# Side-chain replacements in a nanobody against TorR

The target was TorR, the bacterial transcriptional regulator of the TorCAD operon. The sequence used may represent a single domain.

Target sequence: MKLTKAEYELLVAFSSHPNVVLSRERILNMLSHRVEAPNDRTIDVLIRRMRSKMEVDPKNPQIFVTVHGEGYMFAGD

Starting nanobody: DVQLQESGGGLVQAGGSLRLSCAASGSSGPVSFMGWWRQAPGKEREFVARIDIGNNARLADSVKGRFTISIDSAENTLALQMNRLKPEDTAVYYCFANTGTLYWGQGTQVTVSS

Structure prediction before any mutation:
Amino acid sequence: MKLTKAEYELLVAFSSHPNVVLSRERILNMLSHRVEAPNDRTIDVLIRRMRSKMEVDPKNPQIFVTVHGEGYMFAGD
Amino acid sequence: DVQLQESGGGLVQAGGSLRLSCAASGSSGPVSFMGWWRQAPGKEREFVARIDIGNNARLADSVKGRFTISIDSAENTLALQMNRLKPEDTAVYYCFANTGTLYWGQGTQVTVSS
């Protein structure tokens, strides 16, 4: 599996906090010195890309899940 | 959307047991996993346990050996058996369920007195 630098940094951020709800703001803060000019749309785009690479069915994610009204969670170990 | 209703919370002495239940309802797709978070006063919400429909469970280290999670996938109901409770387990326990989007309930209070 090939990951861009931004995708890799997202995976590192999530896998360091498994099963924890992370808001877009918190994710953005984790990436702010590791990825060039990230913003809220960057987070959503990166999540979509990670789903396309790692989910069995990206339309029904089980690893990079949206938490309704809150942000995202990495459902892994 | 999925609606989640927790039950089974209450006051119990240290060393005691409680069984939490969570009922899922609504018109969303199939549940792929369910689980529990908890939040103590002044602390961030923390993961407790999750289980997928294949009965693969994951528990937080702090509760391993004391808590057991189970799911009835036919009825989308979830249980958390909590044994050997400690005051540190005092928190509001929230059920969550993933159907492609993760939803969570209103919570049930568990209070463990010493």

Numbering is sequential along each chain and follows no antibody scheme. Every structure and outcome here was computed by predicting and assessing the complex, and none was measured.

The site on TorR centred on strands carrying hydrophobic Val65, Val67 and Met73 alongside Thr66 and Glu70. The surrounding loops supplied Asn19, the stretch from Lys59 to Gln62, His68, Ala75 and acidic Asp77. The nanobody met this surface with its framework and all three CDR loops. Each design was made from, and compared with, the parent sequence, meaning the best nanobody up to that point.

## 1. Phe33→Leu, Arg58→Asn, Gly100→Asp

In CDR1, Phe33 lay against the target's Gln62, Val65, Met73 and Ala75. Arg58 in CDR2 formed a salt bridge with target Asp77, and Gly100 in CDR3 grazed target Asn60 and Pro61.

The prediction for these replacements: probably a far worse binder. No reliable complex emerged. A lost aromatic ring, a lost charge pair or a crowded loop could each have contributed.

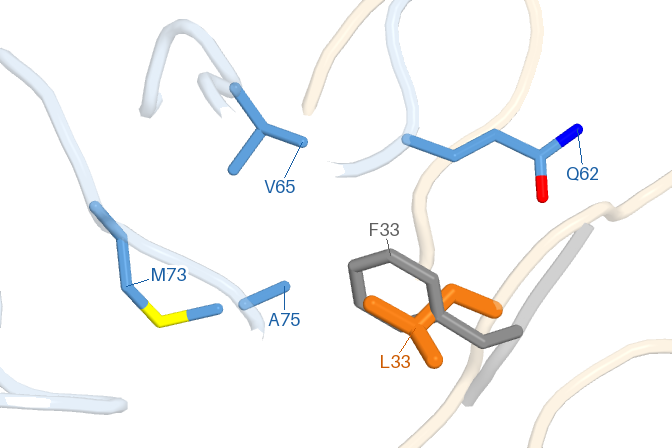
Phe33→Leu laid onto the parent's pose, with the old side chain gray, the new one orange, and target Gln62, Val65, Met73 and Ala75 blue. Dashes in these pictures mark polar contacts in a single prediction; a bond that most other predictions lack is treated as absent in the text.

## 2. Asn55→Gly, Thr99→Ala, Thr101→Ile

The binder's Asn55 had no stable partner, its Thr99 brushed target Asn60, and its Thr101 rested on target Thr66 and His68.

Against the target, this combination made for an essentially unchanged binder in the prediction, and it was not kept. Gly55 and Ala99 made no lasting contact, while Ile101 retained target His68. The tie could have concealed opposing effects.

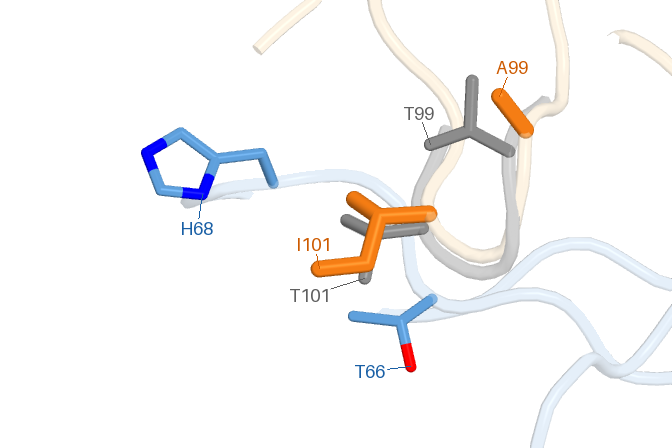
Thr101→Ile and Thr99→Ala, with target Thr66 and His68.

## 3. Thr101→Ile

Here the binder's Thr101, which lay against target Thr66 and His68, was replaced alone.

The computed result read as a probable gain in affinity, and this design became the parent sequence. Ile101 packed only on target His68, so added contacts did not explain the gain; a larger nonpolar side chain may simply have suited the histidine ring. The other replacements in design 2 had apparently offset this benefit.

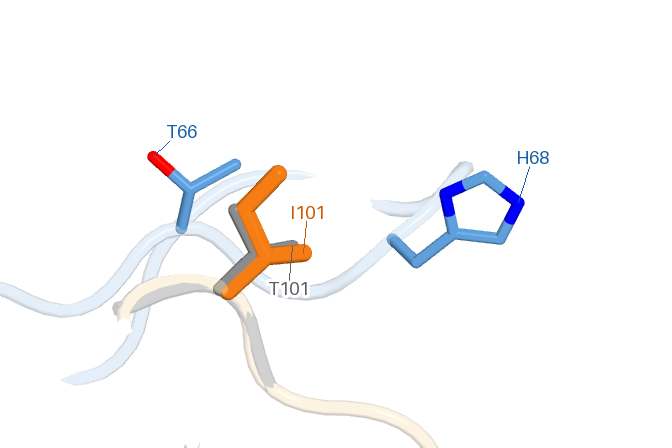
Thr101→Ile beside target Thr66 and His68.

## 4. Asn56→Arg, Arg58→Ile, Leu102→Gly

In CDR2, Asn56 had no consistent contact and Arg58 paired with target Asp77. In CDR3, Leu102 covered target Val65, Val67 and Met73, and its backbone hydrogen-bonded to that of target Thr66 and His68.

The modelled verdict: probably a better binder, so all three replacements were carried forward. Arg56 found no steady partner and Ile58 only skimmed target Asp77, but Gly102 preserved the backbone bonds. The binder's Phe96 now reached target Val67 and Met73, its Trp104 shifted its packing from target Glu70 to Val67, and its Trp37 left target Val21. Removing the leucine plausibly let aromatic rings settle onto the hydrophobic patch, although that replacement was never isolated.

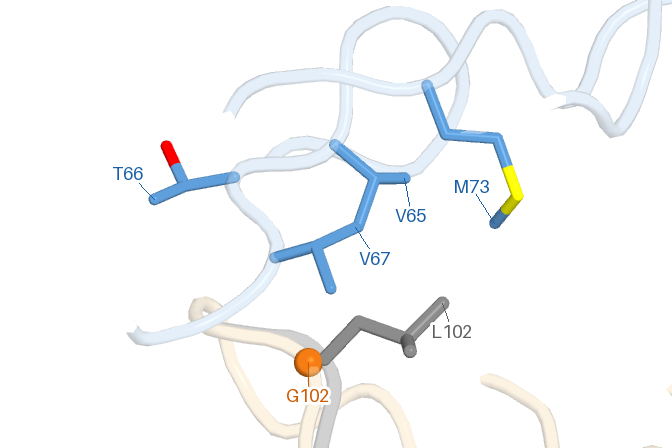
Leu102→Gly facing target Val65, Thr66, Val67 and Met73.

## 5. Ile101→Thr, Gly102→Ala, Tyr103→Phe

The binder's Ile101 and Tyr103 both touched target His68, and Gly102 between them bonded to the target's backbone.

Against TorR, these replacements were predicted to make a far worse binder. Those contacts all survived, and Ala102 added packing on target Val67, so the contacts did not explain the drop. Undoing the Ile101 gain probably cost something, and the new methyl group or missing hydroxyl may have cost more.

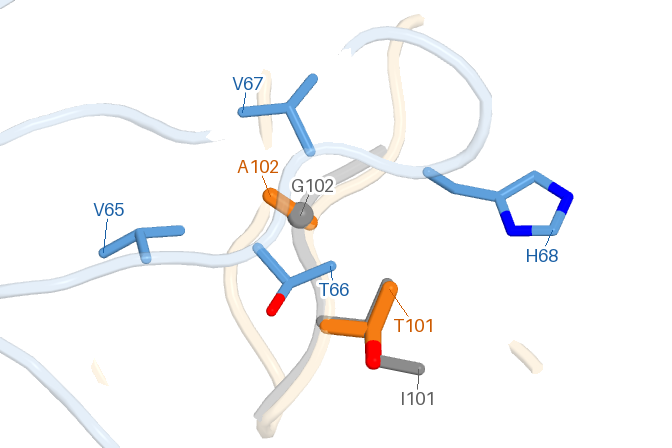
Gly102→Ala and Ile101→Thr along target Val65 to His68.

## 6. Thr99→Ile

The binder's Thr99 made only glancing contact with target Asn60.

The computed reading was probably no real difference in affinity, and the parent sequence stood. Ile99 had no stable partner, though nearby Ile101 picked up target Thr66. This side chain seemed too peripheral to matter much.

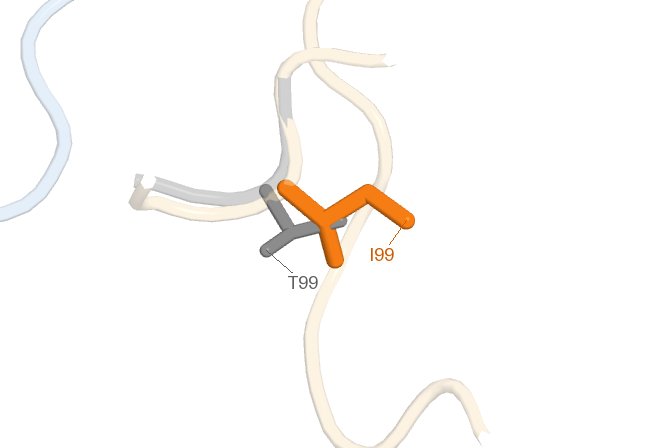
Thr99→Ile, with no target residue near enough to draw.

## 7. Ser32→Ile, Gly102→Ala, Tyr103→Phe

Ser32 in CDR1 touched target Gln62. In CDR3, Gly102 bonded to the backbone of target Thr66 and His68, and Tyr103 leaned on that histidine.

Expected effect: a far worse binder, with no dependable placement on TorR. Designs 5 and 7 shared Gly102→Ala and Tyr103→Phe, which cast suspicion on that pair without separating its members.

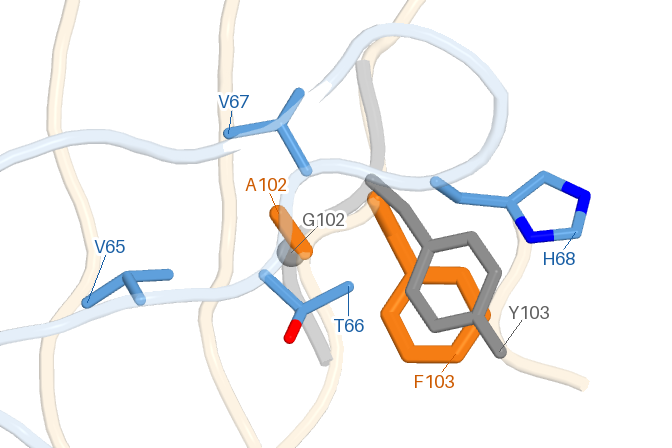
Gly102→Ala and Tyr103→Phe overlaid on the parent's pose, with target Val65 to His68.

## 8. Arg50→Glu, Phe96→Leu, Ile101→Asp

Arg50 in CDR2 hydrogen-bonded to the target's Asn19 and Ala75 backbone. In CDR3, Phe96 covered target Val65, Val67 and Met73, and Ile101 met target His68.

Against the target, this set made for a much poorer predicted binder whose position could not be settled. Glutamate cannot donate arginine's hydrogen bonds, and the added negative charges may have been repelled by target Asp77 and Glu70.

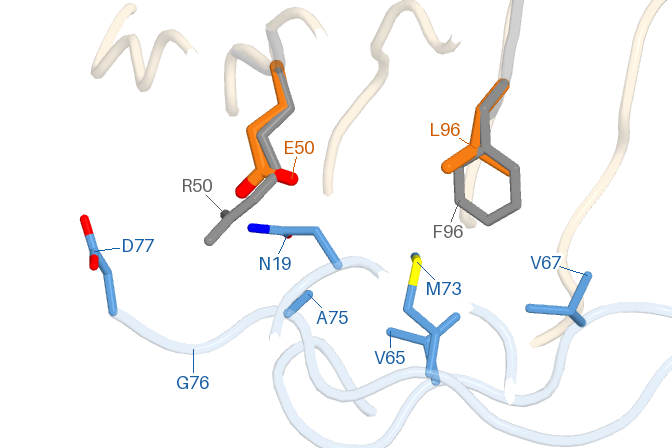
Arg50→Glu and Phe96→Leu overlaid on the parent's pose, with target Asn19, Val67, Met73, Ala75 and Asp77.

## 9. Ser32→Ile, Asp52→Thr, Thr99→Ile

The binder's Ser32 sat against target Gln62, its Asp52 had no regular partner, and its Thr99 grazed target Asn60.

The prediction read as a likely gain in affinity, and all three replacements entered the parent sequence. Ile32 spanned target Asn60 and Gln62, while Thr52 and Ile99 added no contacts. The salt bridge from binder Arg45 to target Glu70 was lost. Since Thr99→Ile alone had been neutral, the longer reach of Ile32 was a plausible cause, as was removing the charge of Asp52.

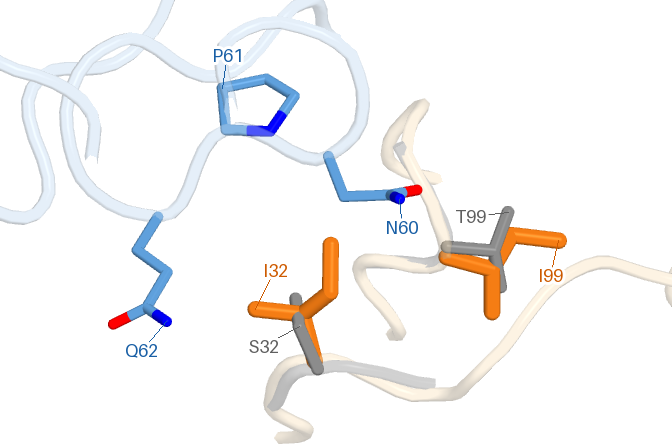
Ser32→Ile and Thr99→Ile, with target Asn60, Pro61 and Gln62.

## 10. Ile32→Leu, Asn98→Trp, Ile101→Tyr

The binder's Ile32 touched target Asn60 and Gln62, and its Ile101 touched target His68. Asn98 in CDR3 hydrogen-bonded to the backbone of target Pro61 and lay against target Val65.

The computed verdict: probably a far worse binder. No convincing arrangement was found. Tryptophan may have been too bulky for the asparagine's niche, though the other replacements could also have contributed.

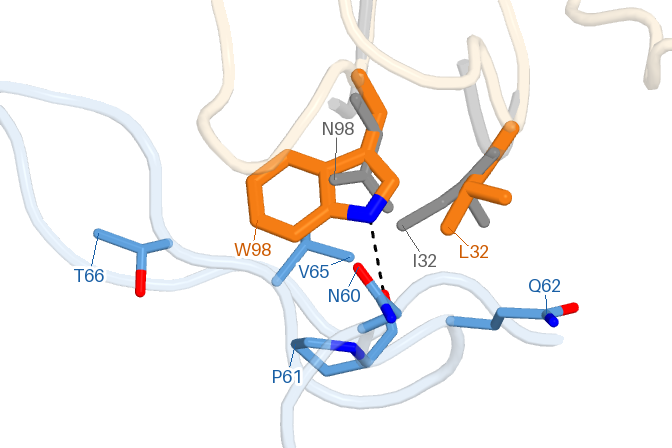
Asn98→Trp and Ile32→Leu, with target Asn60, Pro61, Gln62 and Val65.

## 11. Arg50→Ser, Arg56→Asn, Gly102→Arg

In this parent sequence, Arg50 and Arg56 both formed salt bridges with target Asp77. Arg50 also bonded to target Asn19 and the backbone of Ala75 and Gly76, while binder Gly102 paired with the target strand.

Against TorR, these changes made for a far worse modelled binder, with no trustworthy pose. Likely reasons were the loss of the arginine network and the arrival of a long, charged side chain beside the hydrophobic patch.

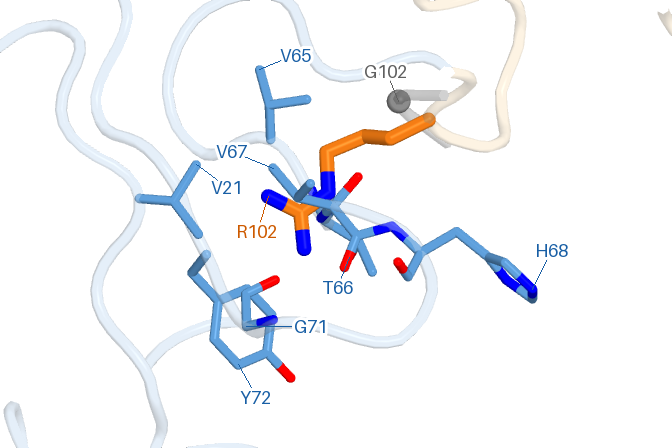
Gly102→Arg overlaid on the parent's pose, with target Val21, Val65 to His68, Gly71 and Tyr72.

## 12. Phe96→Leu

The binder's Phe96 rested on target Val67 and Met73.

The modelling suggested no real change in affinity, and the replacement was not adopted. Leu96 kept target Val67, while binder Phe33 took up packing on target Met73. An aromatic ring therefore seemed dispensable here, perhaps because a neighbour could compensate.

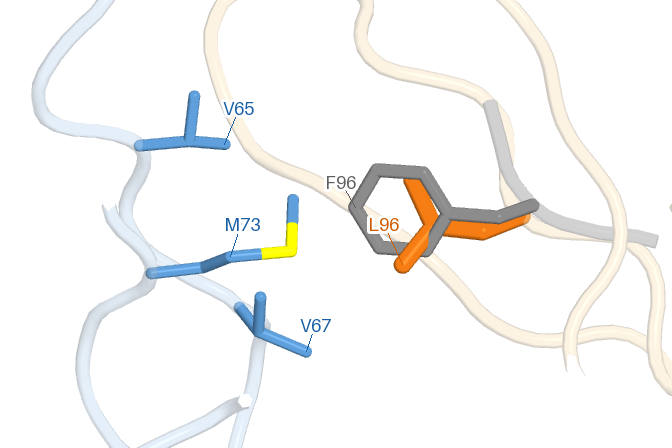
Phe96→Leu facing target Val65, Val67 and Met73.

## 13. Ile32→Gln, Arg50→Tyr, Asn98→Met

The binder's Ile32 and Asn98 engaged the target loop from Asn60 to Gln62, and its Arg50 held target Asn19 and Ala75 to Asp77.

Predicted effect: a much worse binder, which could not be placed with confidence. Tyrosine lacks arginine's charge and methionine lacks asparagine's amide, so polar anchors in separate parts of the site may have been lost together.

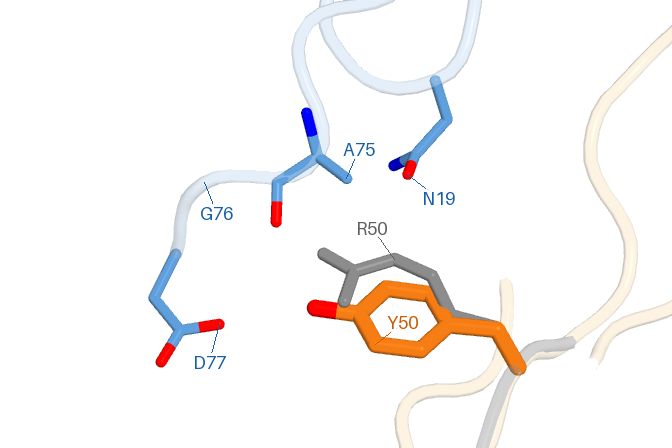
Arg50→Tyr overlaid on the parent's pose, with target Asn19, Ala75, Gly76 and Asp77.

## 14. Pro30→Ala, Phe33→Asp, Phe96→Leu

In CDR1, Pro30 brushed target Asn60 and Phe33 covered target Val65 and Ala75. The binder's Phe96 met target Val67 and Met73.

Against the target, this combination was expected to make a worse binder. Ala30 and Asp33 had no lasting contacts, and Leu96 kept only target Met73. The binder's Arg50 lost its bond to target Ala75, although its Ile58 gained packing on target Asp77. Because Phe96→Leu alone had been neutral, a charge in place of the compensating Phe33 was the likeliest cause.

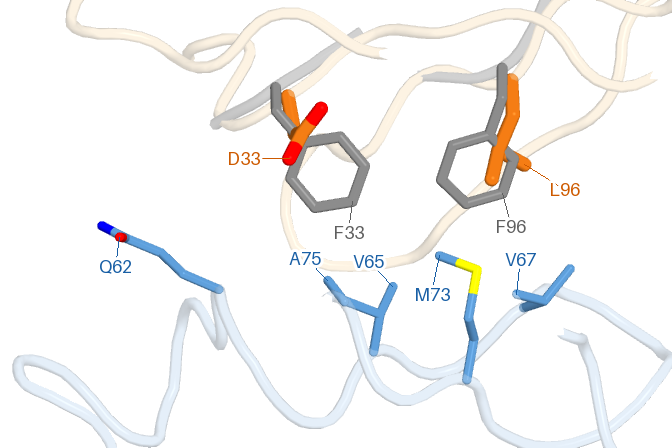
Phe96→Leu and Phe33→Asp, with target Val65, Val67, Met73 and Ala75.

## 15. Phe96→Ile

The binder's Phe96, on target Val67 and Met73, was again replaced alone.

The prediction read as a probable large loss of affinity. Ile96 scarcely reached target Met73, and binder Asn98 stopped packing on target Val65, though binder Arg45 regained its bridge to target Glu70. Leucine, of equal size, had been tolerated, so shape probably mattered: isoleucine branches closer to the backbone and may have filled the patch poorly.

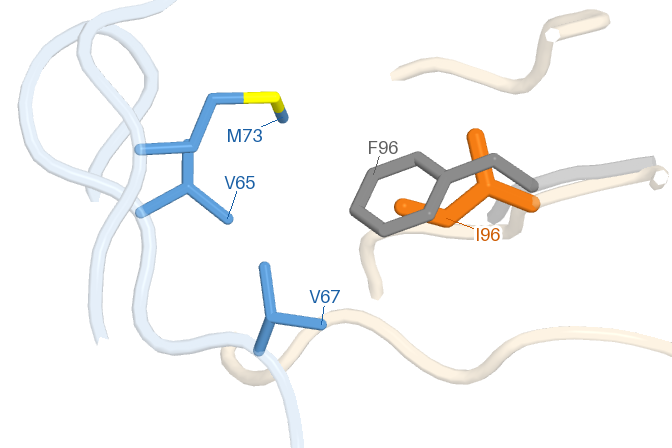
Phe96→Ile facing target Val65, Val67 and Met73.

## 16. Ile32→Val, Asn98→Ser, Gly100→Ser

The binder's Ile32 lay on target Asn60 and Gln62, its Asn98 engaged target Pro61 and Val65, and its Gly100 skimmed target Lys59 to Pro61.

The modelled outcome: probably a far worse binder. Val32 and Ser100 kept their predecessors' contacts, and binder Phe96 gained target Val65, but Ser98 only grazed its partners and made no hydrogen bond. Serine was probably too short to stand in for asparagine.

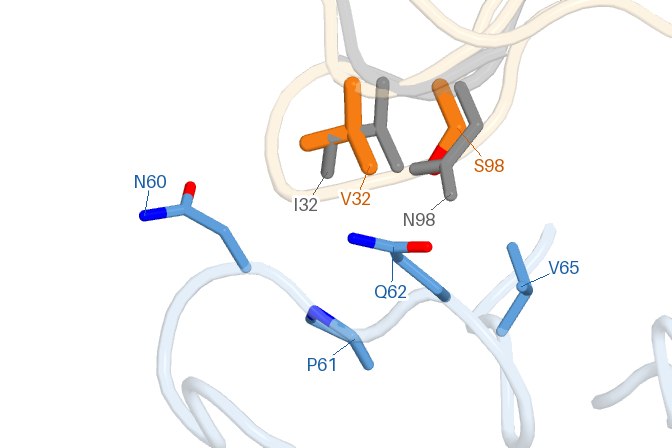
Ile32→Val and Asn98→Ser, with target Asn60, Pro61, Gln62 and Val65.

## 17. Pro30→Tyr, Asn98→Leu, Gly100→Ile

The binder's Pro30 and Gly100 lightly touched the target loop around Asn60, where binder Asn98 bonded to the backbone of target Pro61.

Against TorR, these replacements made for a far weaker predicted binder with an unresolved pose. Leucine resembles asparagine in shape, but its side chain cannot hydrogen-bond, and the other two replacements may have crowded the loop.

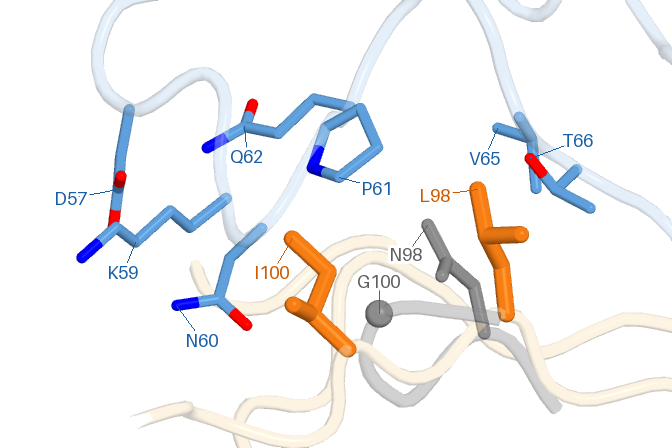
Asn98→Leu and Gly100→Ile overlaid on the parent's pose, with target Lys59 to Gln62 and Val65.

## 18. Gly102→Phe

The binder's Gly102 lay backbone to backbone with target Thr66 and His68.

The computed result pointed to a large loss of affinity, with no credible complex. Leucine had occupied this position at the start, so a side chain was not impossible. A rigid ring may nevertheless have competed with the binder's Phe96 and Trp104 for space, or disturbed the backbone pairing.

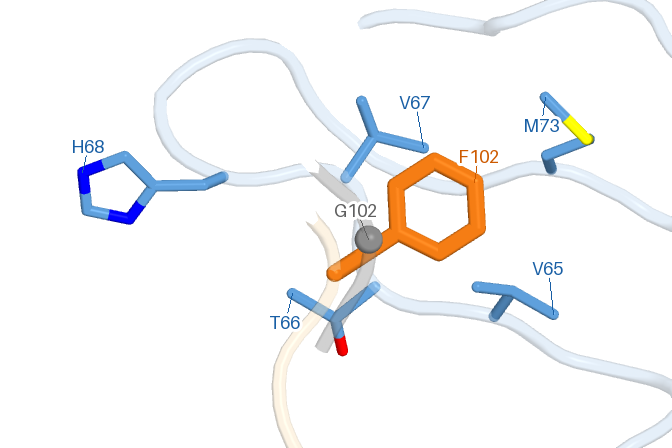
Gly102→Phe overlaid on the parent's pose, with target Val65 to His68 and Met73.

## What the predictions favored

Design 9 was the best overall and was predicted to be a far better binder than the start. It carried Ser32→Ile, Asp52→Thr, Asn56→Arg, Arg58→Ile, Thr99→Ile, Thr101→Ile and Leu102→Gly.

Final nanobody: DVQLQESGGGLVQAGGSLRLSCAASGSSGPVIFMGWWRQAPGKEREFVARITIGNRAILADSVKGRFTISIDSAENTLALQMNRLKPEDTAVYYCFANIGIGYWGQGTQVTVSS

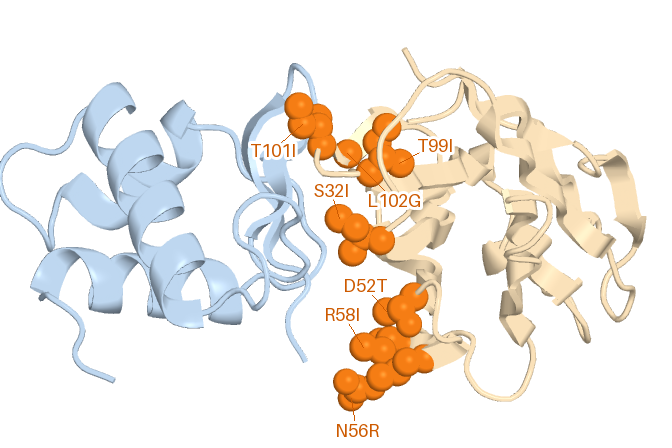
The final complex, with TorR pale blue, the nanobody pale orange, and side chains that differ from the start as orange spheres.

At the centre, the predictions favored glycine at binder position 102, paired with the backbone of target Thr66 and His68. On either side, the binder's Ile101, preferred over threonine, and Tyr103 packed on that histidine. The target's Val65, Val67 and Met73 called for nonpolar cover, supplied by the binder's Phe33, Trp37, Trp104 and phenylalanine or leucine at 96.

Around the rim, they favored binder Asn98 bonding to target Pro61, binder Ile32 against target Asn60 and Gln62, and binder Arg50 linking target Asn19 with Ala75 to Asp77, supported by binder Arg56. These preferences were less certain because they came from combined replacements. Binder position 99 appeared tolerant.

The clearest things to avoid in the binder were isoleucine at 96 and phenylalanine at 102. Combined replacements also argued against alanine or arginine at 102, acidic residues at 33, 50 or 101, and giving up Arg50 or Asn98.